Nanobody design against a WYL domain-containing protein from uncultured Selenomonas sp.

Target sequence: MDKFCTIYMYSGACVTVKFAADTSLMDALVDWFGKSFRIKEEGDGKMLVTLKCNEEAMKYWALQYGDCIEIMEPERLRAAVREVVERMAKKYADCPASPVQSF

Starting nanobody, numbered sequentially rather than by an antibody scheme: EVQLQASGGGLVQAGGSLRLSCAASGSDFRILTWAWYRQSPGKERELVAKSGSNGPRYADSVKGRFTISNDAAKNTVDLQMNSLKPEDTAVYYCNAKYLVKEGDEGILSSVWGQGTQVTVSS

Here is the predicted structure of the unmutated complex.
């Protein structure tokens, strides 16, 4: 019954997630997660954030911030994000050299 | 343990202005964001304005009329309400989200002030 650990209306068990983030994202973290997280500021414009959230929701949440967020733990979540990023990189690898020639 | 004290409400005619204030007190805290909410009888509490390092945000119904501002040194937030309308009548609540130092980490916490009545007469 811990509905406060969910985002995107995902429900179910929450896991502890640790991620690195740009400190500039502090307002967004407060907006998304409310009072359910701890932070450790690193002093180089980065912070380490620990919170509880639905694991699948965190995968999508982290991806929406691109390289401003790096999932550290749990390893399975970090790996899941890596796999998505690798597939995205392949999709964008080709530079369109010219329009399709259908003559 | 952070406490908020709100002030500045009252009765005003439509078209008039009011300024609400809210002050935080306590030890070993740092405010991250301020917010003002309001609640009319029979309705859910709604966000009016929110502050933060990325600048203020407002509900559509108050944009251009209300201005949130804060003073980090004094740990205060104000809501300047101009061009008031009868539908702005509500109890207004300030809210703060803040970090409390615990070792080398900050713990995010939240606190509400008491409500202050704003009444806008026709």
């Amino acid at each position: 019954m811990d509905k406060f650990c969910t985002i995107y209306m995902y429900s179910g068990a929450c896991v502890t997630v640790k991620f690195a983030a740009d400190t500039s994202l502090m307002d967004a973290l407060v907006d998304w997660f409310g009072k359910s997280f701890r932070i450790k500021e690193e002093g180089d414009g980065k912070m380490l954030v620990t919170l509880k959230c639905n694991e699948e929701a965190m995968k999508y949440w982290a991806l929406q911030y691109g390289d401003c967020i790096e999932i550290m733990e749990p390893e399975r979540l970090r790996a899941a994000v890596r796999e998505v990023v690798e597939r995205m990189a392949k999709k964008y690898a080709d530079c369109p050299a010219s329009p399709v020639q259908s003559f | 343990e952070v406490q908020l004290q709100a002030s500045g409400g009252g009765l005003v005619q439509a078209g008039g202005s009011l300024r609400l204030s809210c002050a935080a007190s306590g030890s070993d805290f740092r405010i991250l964001t301020w917010a003002w909410y309001r609640q009319s009888p029979g309705k859910e509490r709604e966000l009016v304005a929110k502050s933060g390092s990325n600048g203020p945000r407002y509900a559509d119904s108050v944009k251009g009329r209300f201005t949130i501002s804060n003073d980090a040194a004094k740990n205060t937030v104000d809501l300047q309400m101009n061009s008031l309308k009868p539908e702005d009548t509500a109890v207004y609540y300030c809210n703060a989200k803040y970090l409390v130092k615990e070792g080398d980490e900050g713990i995010l916490s939240s606190v509400w002030g008491q409500g202050t009545q704003v009444t806008v007469s026709s």

All structures and binding outcomes here are computed predictions, not laboratory measurements.

Design 1. Problem: In the nanobody, CDR2 Asn54 hydrogen-bonds to the target's helical Asp27, and CDR3 Glu105 forms a salt bridge with the target's strand residue Arg38. What follows from mutating Asn54 to Thr and Glu105 to Tyr? Solution: The design ranks worse than the parent sequence, the best so far. No reliable binding pose emerges, so neither mutation can be singled out.

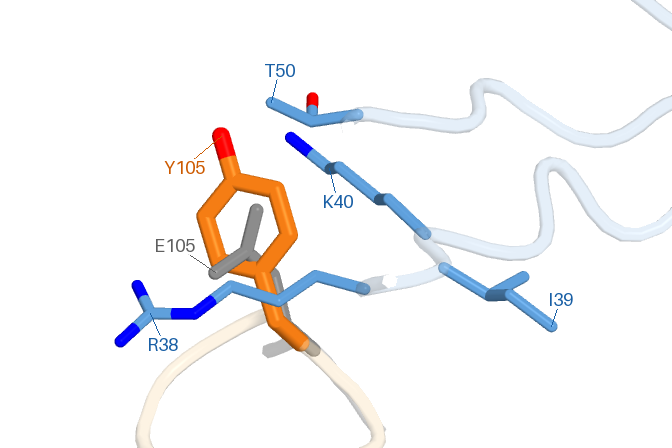
Glu105 to Tyr near target Arg38, Ile39 and Lys40, with the old side chain gray, the new one orange and target residues blue. Throughout, dashed lines are the polar contacts of just the one model drawn; the discussion ignores those that don't recur across predictions.

Design 2. Problem: In CDR3, Lys97 rests on target Val30, Glu105 pairs with target Arg38, and Ser109 grazes target Lys35. How do Lys97 to Tyr, Glu105 to Tyr and Ser109 to Ala fare together? Solution: They underperform in silico. The nanobody's placement is too uncertain to reveal why.

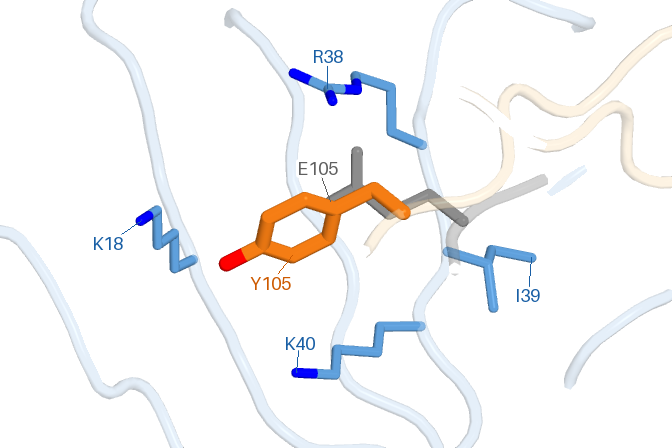
Glu105 to Tyr beside target Lys18, Arg38, Ile39 and Lys40.

Design 3. Problem: CDR1 Leu32 lies against the target helix at Met26 and Val30, CDR2 Ser53 hydrogen-bonds to target Asp27, and Ser109 brushes target Lys35. What comes of Leu32 to Tyr, Ser53 to Thr and Ser109 to Leu? Solution: Predicted binding is worse, with no dependable pose. Larger side chains may crowd the helix, though this is only a guess.

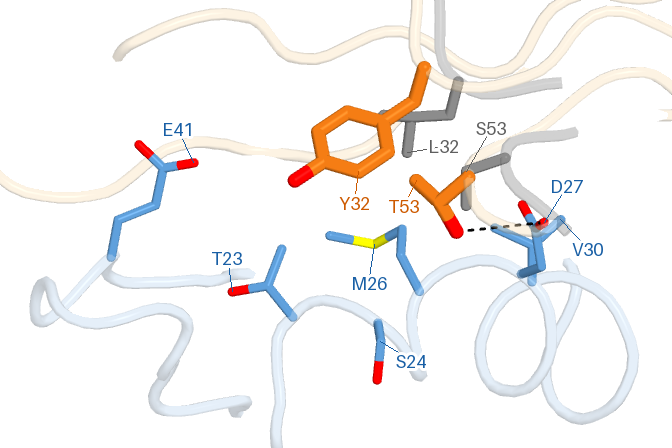
Leu32 to Tyr and Ser53 to Thr near target Met26, Asp27 and Val30.

Design 4. Problem: Asn54 bonds to target Asp27, while CDR3 Leu99 leans on Ile39 in the target strand. What do Asn54 to Tyr and Leu99 to Trp do? Solution: They are expected to reduce affinity. The complex is poorly defined, perhaps because one or both rings are too bulky. The starting sequence remains the parent.

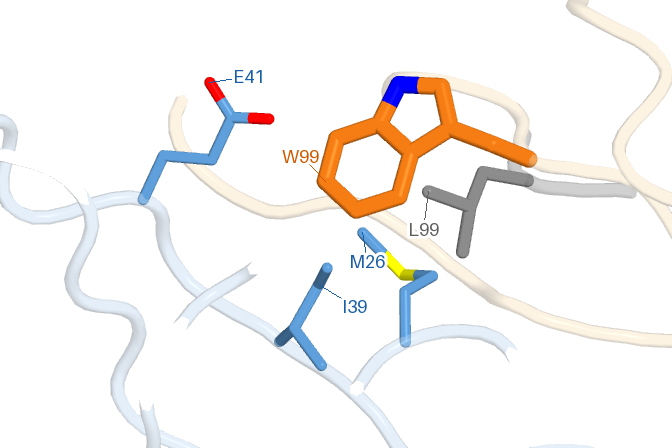
Leu99 to Trp with target Met26, Ile39 and Glu41.

Design 5. Problem: CDR3 Ile107 sits against target Arg38, and Ser109 skims target Lys35. Do Ile107 to Val and Ser109 to Gln matter? Solution: The design ranks about the same and is not kept. Val107 still meets target Arg38 despite being a carbon smaller, and Gln109 finds no lasting partner, so little changes at the interface.

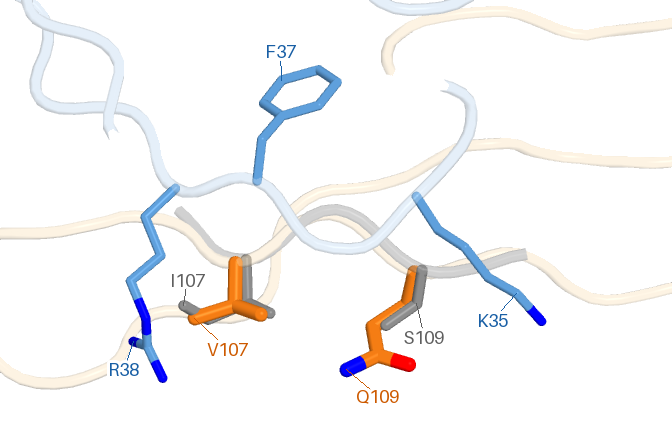
Ile107 to Val and Ser109 to Gln by target Lys35, Phe37 and Arg38.

Design 6. Problem: CDR2 Gly52 hardly reaches target Asp27, and Ser109 has only slight contact with target Lys35. How does a design with Gly52 to Arg and Ser109 to Gln rank? Solution: It ranks better and becomes the parent sequence. Arg52 forms a salt bridge with target Asp31, while Gln109 merely grazes target Ser36. A long, positive side chain suits this acidic helix and is the likelier contributor, although it is not tested alone.

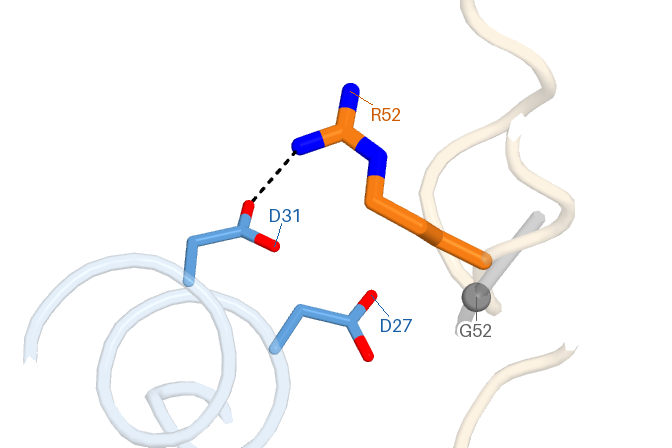
Gly52 to Arg facing target Asp27 and Asp31.

Design 7. Problem: CDR1 Phe29 has no steady partner, CDR3 Gly106 makes a main-chain hydrogen bond with target Ile39, and Ile107 contacts target Arg38. What is the effect of Phe29 to Tyr, Gly106 to Ser and Ile107 to Val? Solution: The combination outperforms the parent in silico and is carried forward. These positions keep their contact patterns, while the nanobody's Ser110 now settles against target Lys35. Serine, being less flexible than glycine, may steady CDR3, but the contacts do not clearly explain the gain.

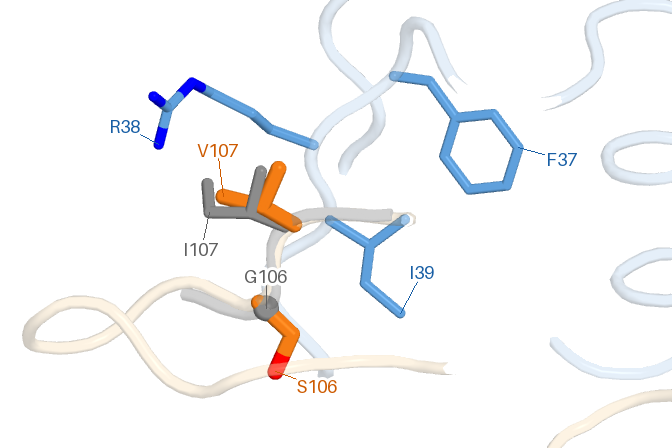
Gly106 to Ser and Ile107 to Val along target Phe37, Arg38 and Ile39.

Design 8. Problem: In CDR3, Glu102 and Val107 engage target Arg38, and Ser110 touches target Lys35. Leu108 covers target Val30, Gly34, Lys35 and Phe37, bonding to the Phe37 backbone. What happens with Glu102 to Trp, Val107 to Phe, Leu108 to Met and Ser110 to Asp? Solution: The design is predicted to bind far worse. Phe107 stays on target Arg38 and Asp110 pairs with target Lys35, but Trp102 forfeits a salt bridge. Met108 loses the backbone bond and target Val30 and Gly34. Together these losses probably outweigh the new charge pair.

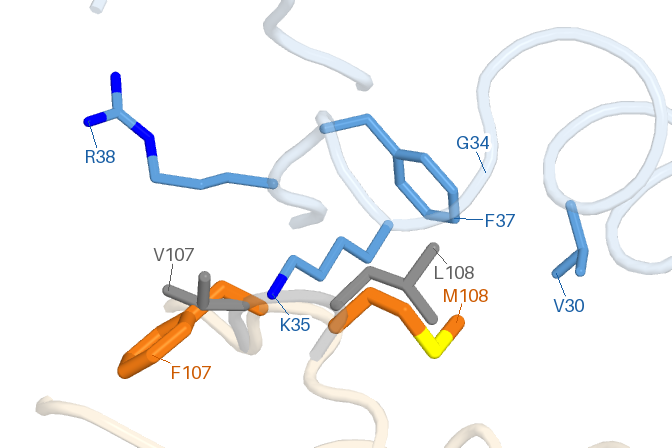
Leu108 to Met and Val107 to Phe near target Val30, Gly34, Lys35, Phe37 and Arg38.

Design 9. Problem: Lys97 contacts target Val30 and Gly34, Glu105 pairs with target Arg38, Ser106 bonds to the backbone of target Ile39, and Ser110 touches target Lys35. How do Lys97 to Leu, Glu105 to Tyr, Ser106 to Leu and Ser110 to Asp perform? Solution: They are expected to enhance affinity, and all enter the parent sequence. Leu97 rests on target Val30 and Lys35, and Tyr105 lies across target Arg38 and Lys40. Leu106 keeps the backbone bond while adding contact with target Ile39 and Glu41. Asp110 forms a salt bridge with target Lys35, and Arg52 bonds to the backbone of target Asp27. Broader nonpolar contact plausibly offsets the salt bridges lost by the nanobody's Lys50, Asp104 and Glu105. Tyr105 and Asp110 both appeared in poorer designs, so accompanying mutations matter.

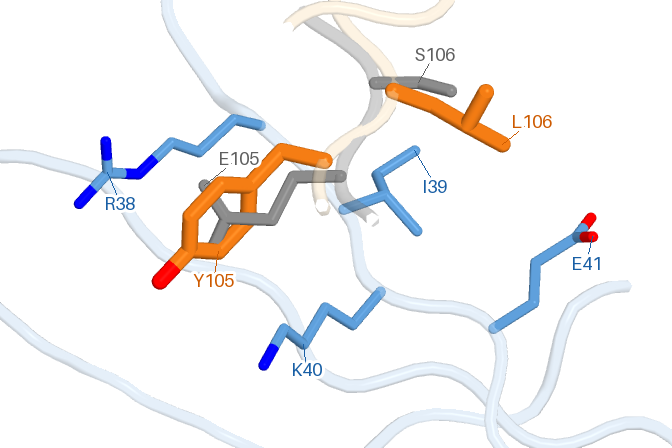
Glu105 to Tyr and Ser106 to Leu along target Arg38, Ile39, Lys40 and Glu41.

Design 10. Problem: CDR1 Thr33 only brushes target Asp27, and Tyr105 covers target Arg38 and Lys40. Where do Thr33 to Lys and Tyr105 to Phe leave the design? Solution: It ranks worse. Phe105 keeps the same partners, Lys33 reaches target Val30 and pairs with target Asp31, and Ser53 moves against target Asp27. However, Arg52 loses its packing and backbone bond with that aspartate. Lys33 may compete with Arg52 for the acidic patch, though the missing tyrosine hydroxyl could also matter.

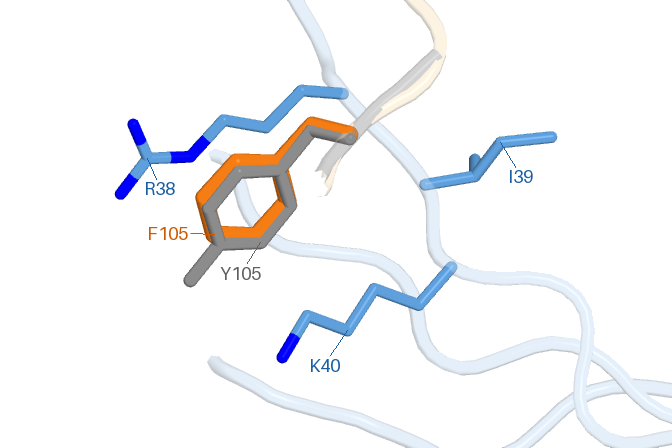
Tyr105 to Phe beside target Arg38, Ile39 and Lys40.

Design 11. Problem: Leu32 touches target Met26, Leu99 target Ile39, and Leu106 target Ile39 and Glu41, while Asp110 pairs with target Lys35. What results from Leu32 to Ser, Leu99 to Pro, Leu106 to Phe and Asp110 to Glu? Solution: A large drop in affinity is predicted. Ser32 and Pro99 lose their partners, and Phe106 keeps the backbone bond but no longer packs against target Ile39. The salt bridges at position 110 and from CDR1 Arg30 to target Glu41 disappear. Uncovering the greasy target residues Met26 and Ile39 is a likely cost.

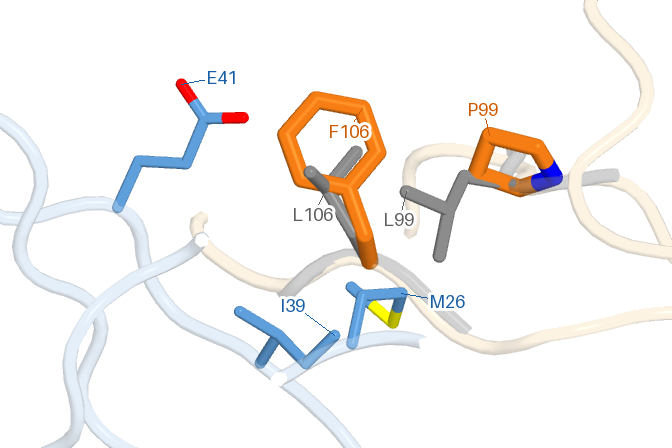
Leu106 to Phe and Leu99 to Pro near target Met26, Ile39 and Glu41.

Design 12. Problem: Ser53 hydrogen-bonds to target Asp27, and Leu108 nestles against the target loop at Lys35 and Phe37. How do Ser53 to Phe and Leu108 to His compare? Solution: They underperform badly in silico, yielding no trustworthy pose. Phenylalanine lacks serine's bonding hydroxyl, and histidine brings polarity to a largely nonpolar contact, so either could be responsible.

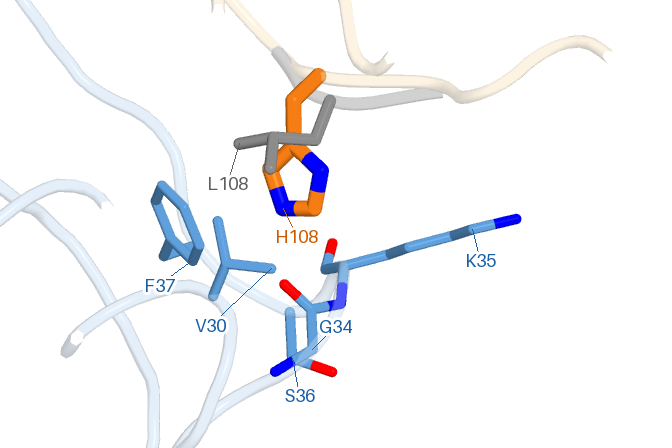
Leu108 to His by target Val30, Gly34, Lys35, Ser36 and Phe37.

Design 13. Problem: Leu32 lies on target Met26, while Asn54 by now scarcely touches target Asp27. What is expected of Leu32 to Ile and Asn54 to Thr? Solution: The design is predicted to bind better and becomes the parent. Ile32 keeps target Met26. Thr54 presses against target Asp27 and hydrogen-bonds to it through both backbone and side chain, although Arg52 gives up its bond to that residue's backbone. The renewed grip at 54 may explain the gain, but Ile32 could contribute. In design 1, Thr54 replaced an asparagine that was already engaged, and its neighbors differed.

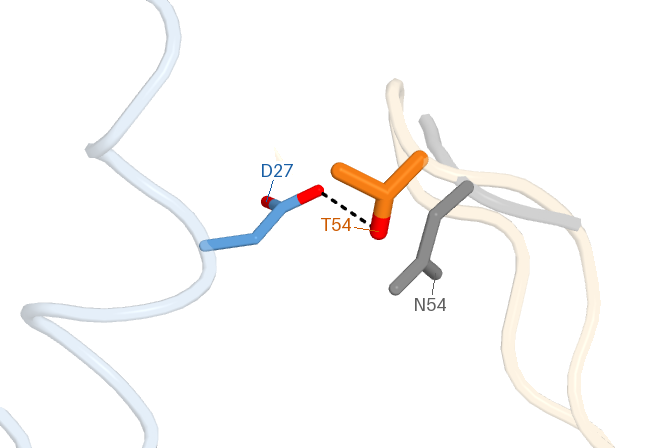
Asn54 to Thr next to target Asp27.

Design 14. Problem: Arg30 pairs with target Glu41, and Arg52 with target Asp27 and Asp31. Tyr105 covers target Arg38 and Lys40, and Gln109 grazes target Lys35. What follows from Arg30 to Asn, Arg52 to Gly, Tyr105 to Pro and Gln109 to Arg? Solution: The design ranks far worse, and its pose is unresolved. Removing arginines that meet acidic target residues probably hurts, and proline may distort CDR3.

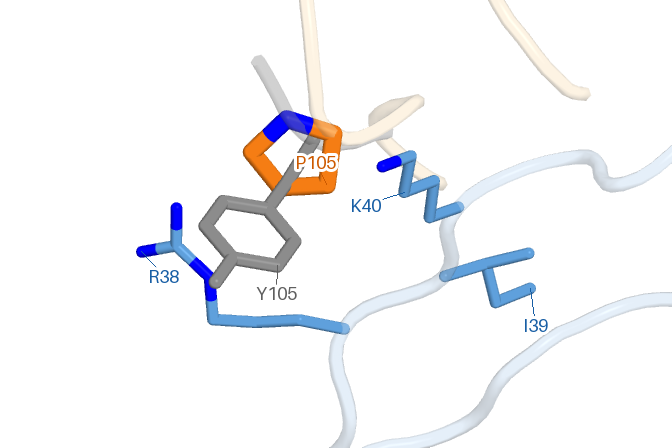
Tyr105 to Pro near target Arg38, Ile39 and Lys40.

Design 15. Problem: Arg52 bridges target Asp27 and Asp31, Tyr105 lies on target Arg38 and Lys40, and Leu108 meets target Lys35 and Phe37. How do Arg52 to Leu, Tyr105 to Glu and Leu108 to Ala fare? Solution: They are expected to reduce affinity sharply. Leu52 touches target Asp27 but cannot pair with its charge, and Ala108 keeps its partners with a much smaller side chain. Glu105 and Glu102 pair with target Arg38, and Asp104 with target Lys40. These salt bridges along the strand apparently cannot make up for what is removed.

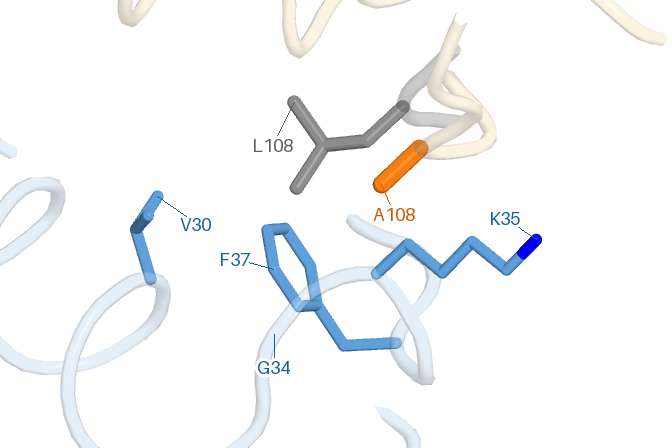
Leu108 to Ala with target Val30, Gly34, Lys35 and Phe37.

Design 16. Problem: Ile32 contacts target Met26, and Leu97 contacts target Val30 and Lys35. What do Ile32 to Pro and Leu97 to Asn do? Solution: Predicted binding is much worse. Pro32 still meets target Met26 and Val107 regains target Arg38, but Asn97 only skims target Val30. A short polar amide probably covers this nonpolar spot poorly, and proline may strain CDR1.

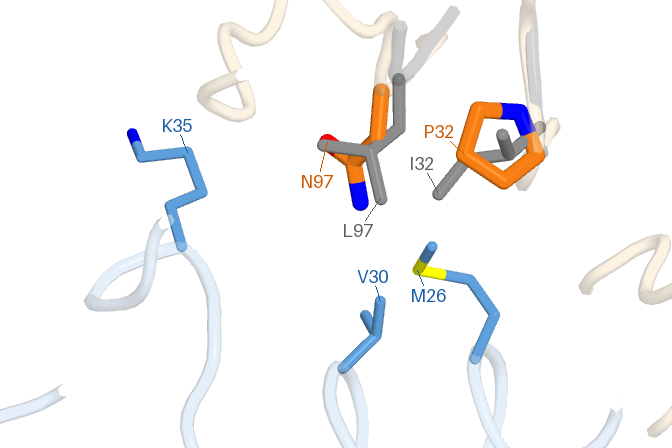
Ile32 to Pro and Leu97 to Asn near target Met26, Val30 and Lys35.

Design 17. Problem: Ile32 touches target Met26, Arg52 target Asp27 and Asp31, Tyr105 target Arg38 and Lys40, and Leu108 target Lys35 and Phe37. How does a design with Ile32 to Val, Arg52 to Gly, Tyr105 to Arg and Leu108 to Phe rank? Solution: It ranks far worse, without a credible pose. Glycine cannot form Arg52's salt bridges, and Arg105 would face like charges, but the cause remains uncertain.

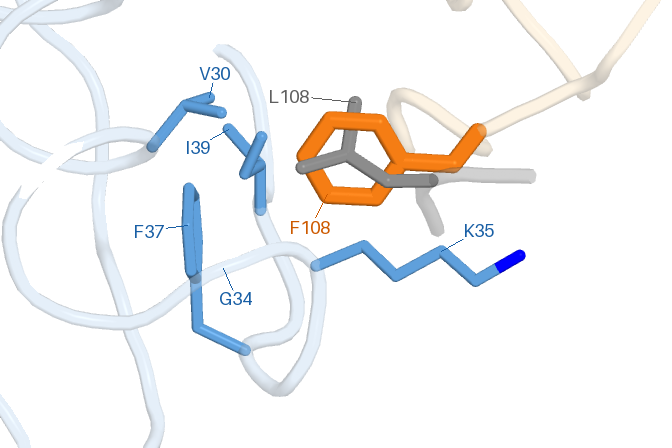
Leu108 to Phe among target Val30, Gly34, Lys35, Phe37 and Ile39.

Design 18. Problem: Leu108 rests on target Lys35 and Phe37, and Gln109 lightly touches target Lys35. What comes of Leu108 to Met and Gln109 to Trp? Solution: The pair underperforms by a wide margin in silico. Met108 keeps the same partners, and Trp109 finds no stable one. These small contact changes do not account for so large a drop.

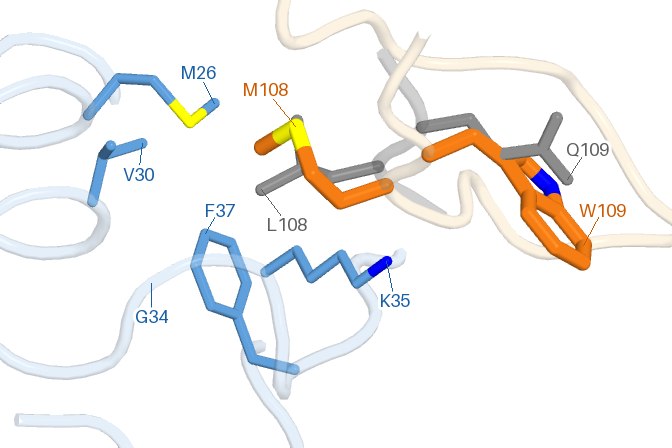
Leu108 to Met and Gln109 to Trp near target Val30, Gly34, Lys35 and Phe37.

Design 19. Problem: Arg52 pairs with target Asp27 and Asp31, and Leu99 leans on target Ile39. What is the effect of Arg52 to His and Leu99 to Val? Solution: The design is predicted to bind far worse. His52 touches target Asp27 and hydrogen-bonds to target Asp31 without salt bridges, while Val99 falls short of target Ile39. Thr54 loses its hydrogen bonds. The nanobody's Lys50 picks up target Asp31, and Lys101 replaces Arg30 at target Glu41. The shorter side chains seem to shift the interface into a less favorable arrangement.

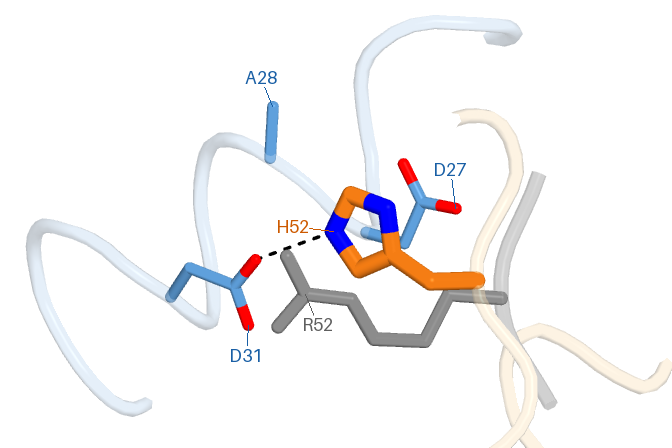
Arg52 to His near target Asp27, Ala28 and Asp31, with the earlier nanobody superimposed on the new pose.

The best overall is design 13, which also carries the mutations of designs 6, 7 and 9. It ranks far better than the starting nanobody and has a confidently predicted interface.

Final sequence: EVQLQASGGGLVQAGGSLRLSCAASGSDYRIITWAWYRQSPGKERELVAKSRSTGPRYADSVKGRFTISNDAAKNTVDLQMNSLKPEDTAVYYCNALYLVKEGDYLVLQDVWGQGTQVTVSS

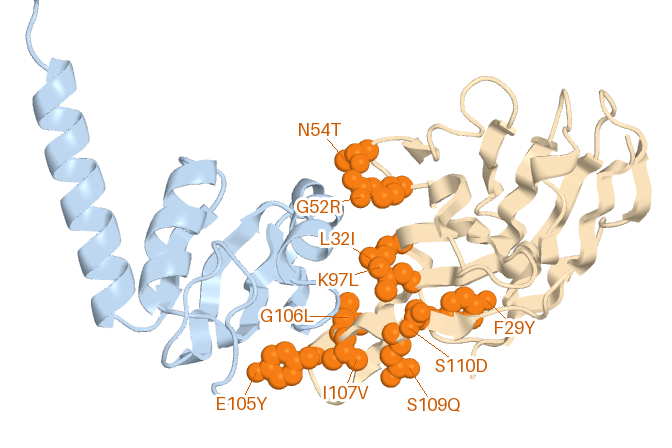
The final complex, with the target pale blue, the nanobody pale orange and side chains that differ from the start as orange spheres.

Because mutations come in groups, the preferences at single positions are inferences. At the target's acidic helix, the predictions favor a long, positive Arg52 spanning Asp27 and Asp31, with small hydroxyl-bearing Ser53 and Thr54 bonding to Asp27. They favor branched, nonpolar side chains nearby: Ile32 on target Met26, Leu97 on target Val30, Leu99 on target Ile39, and Leu108 on target Lys35 and Phe37. Along the target strand, they favor a backbone bond from Leu106 to Ile39 and the ring of Tyr105 across Arg38 and Lys40. Arg30 and Asp110 supply opposite charges for target Glu41 and Lys35.

The predictions disfavor designs that replace Arg52, Ser53, Leu99 or Leu108, put polar residues or proline at the nonpolar contacts, or place large rings against the helix. Extra salt bridges do not appear to compensate for disturbing this core.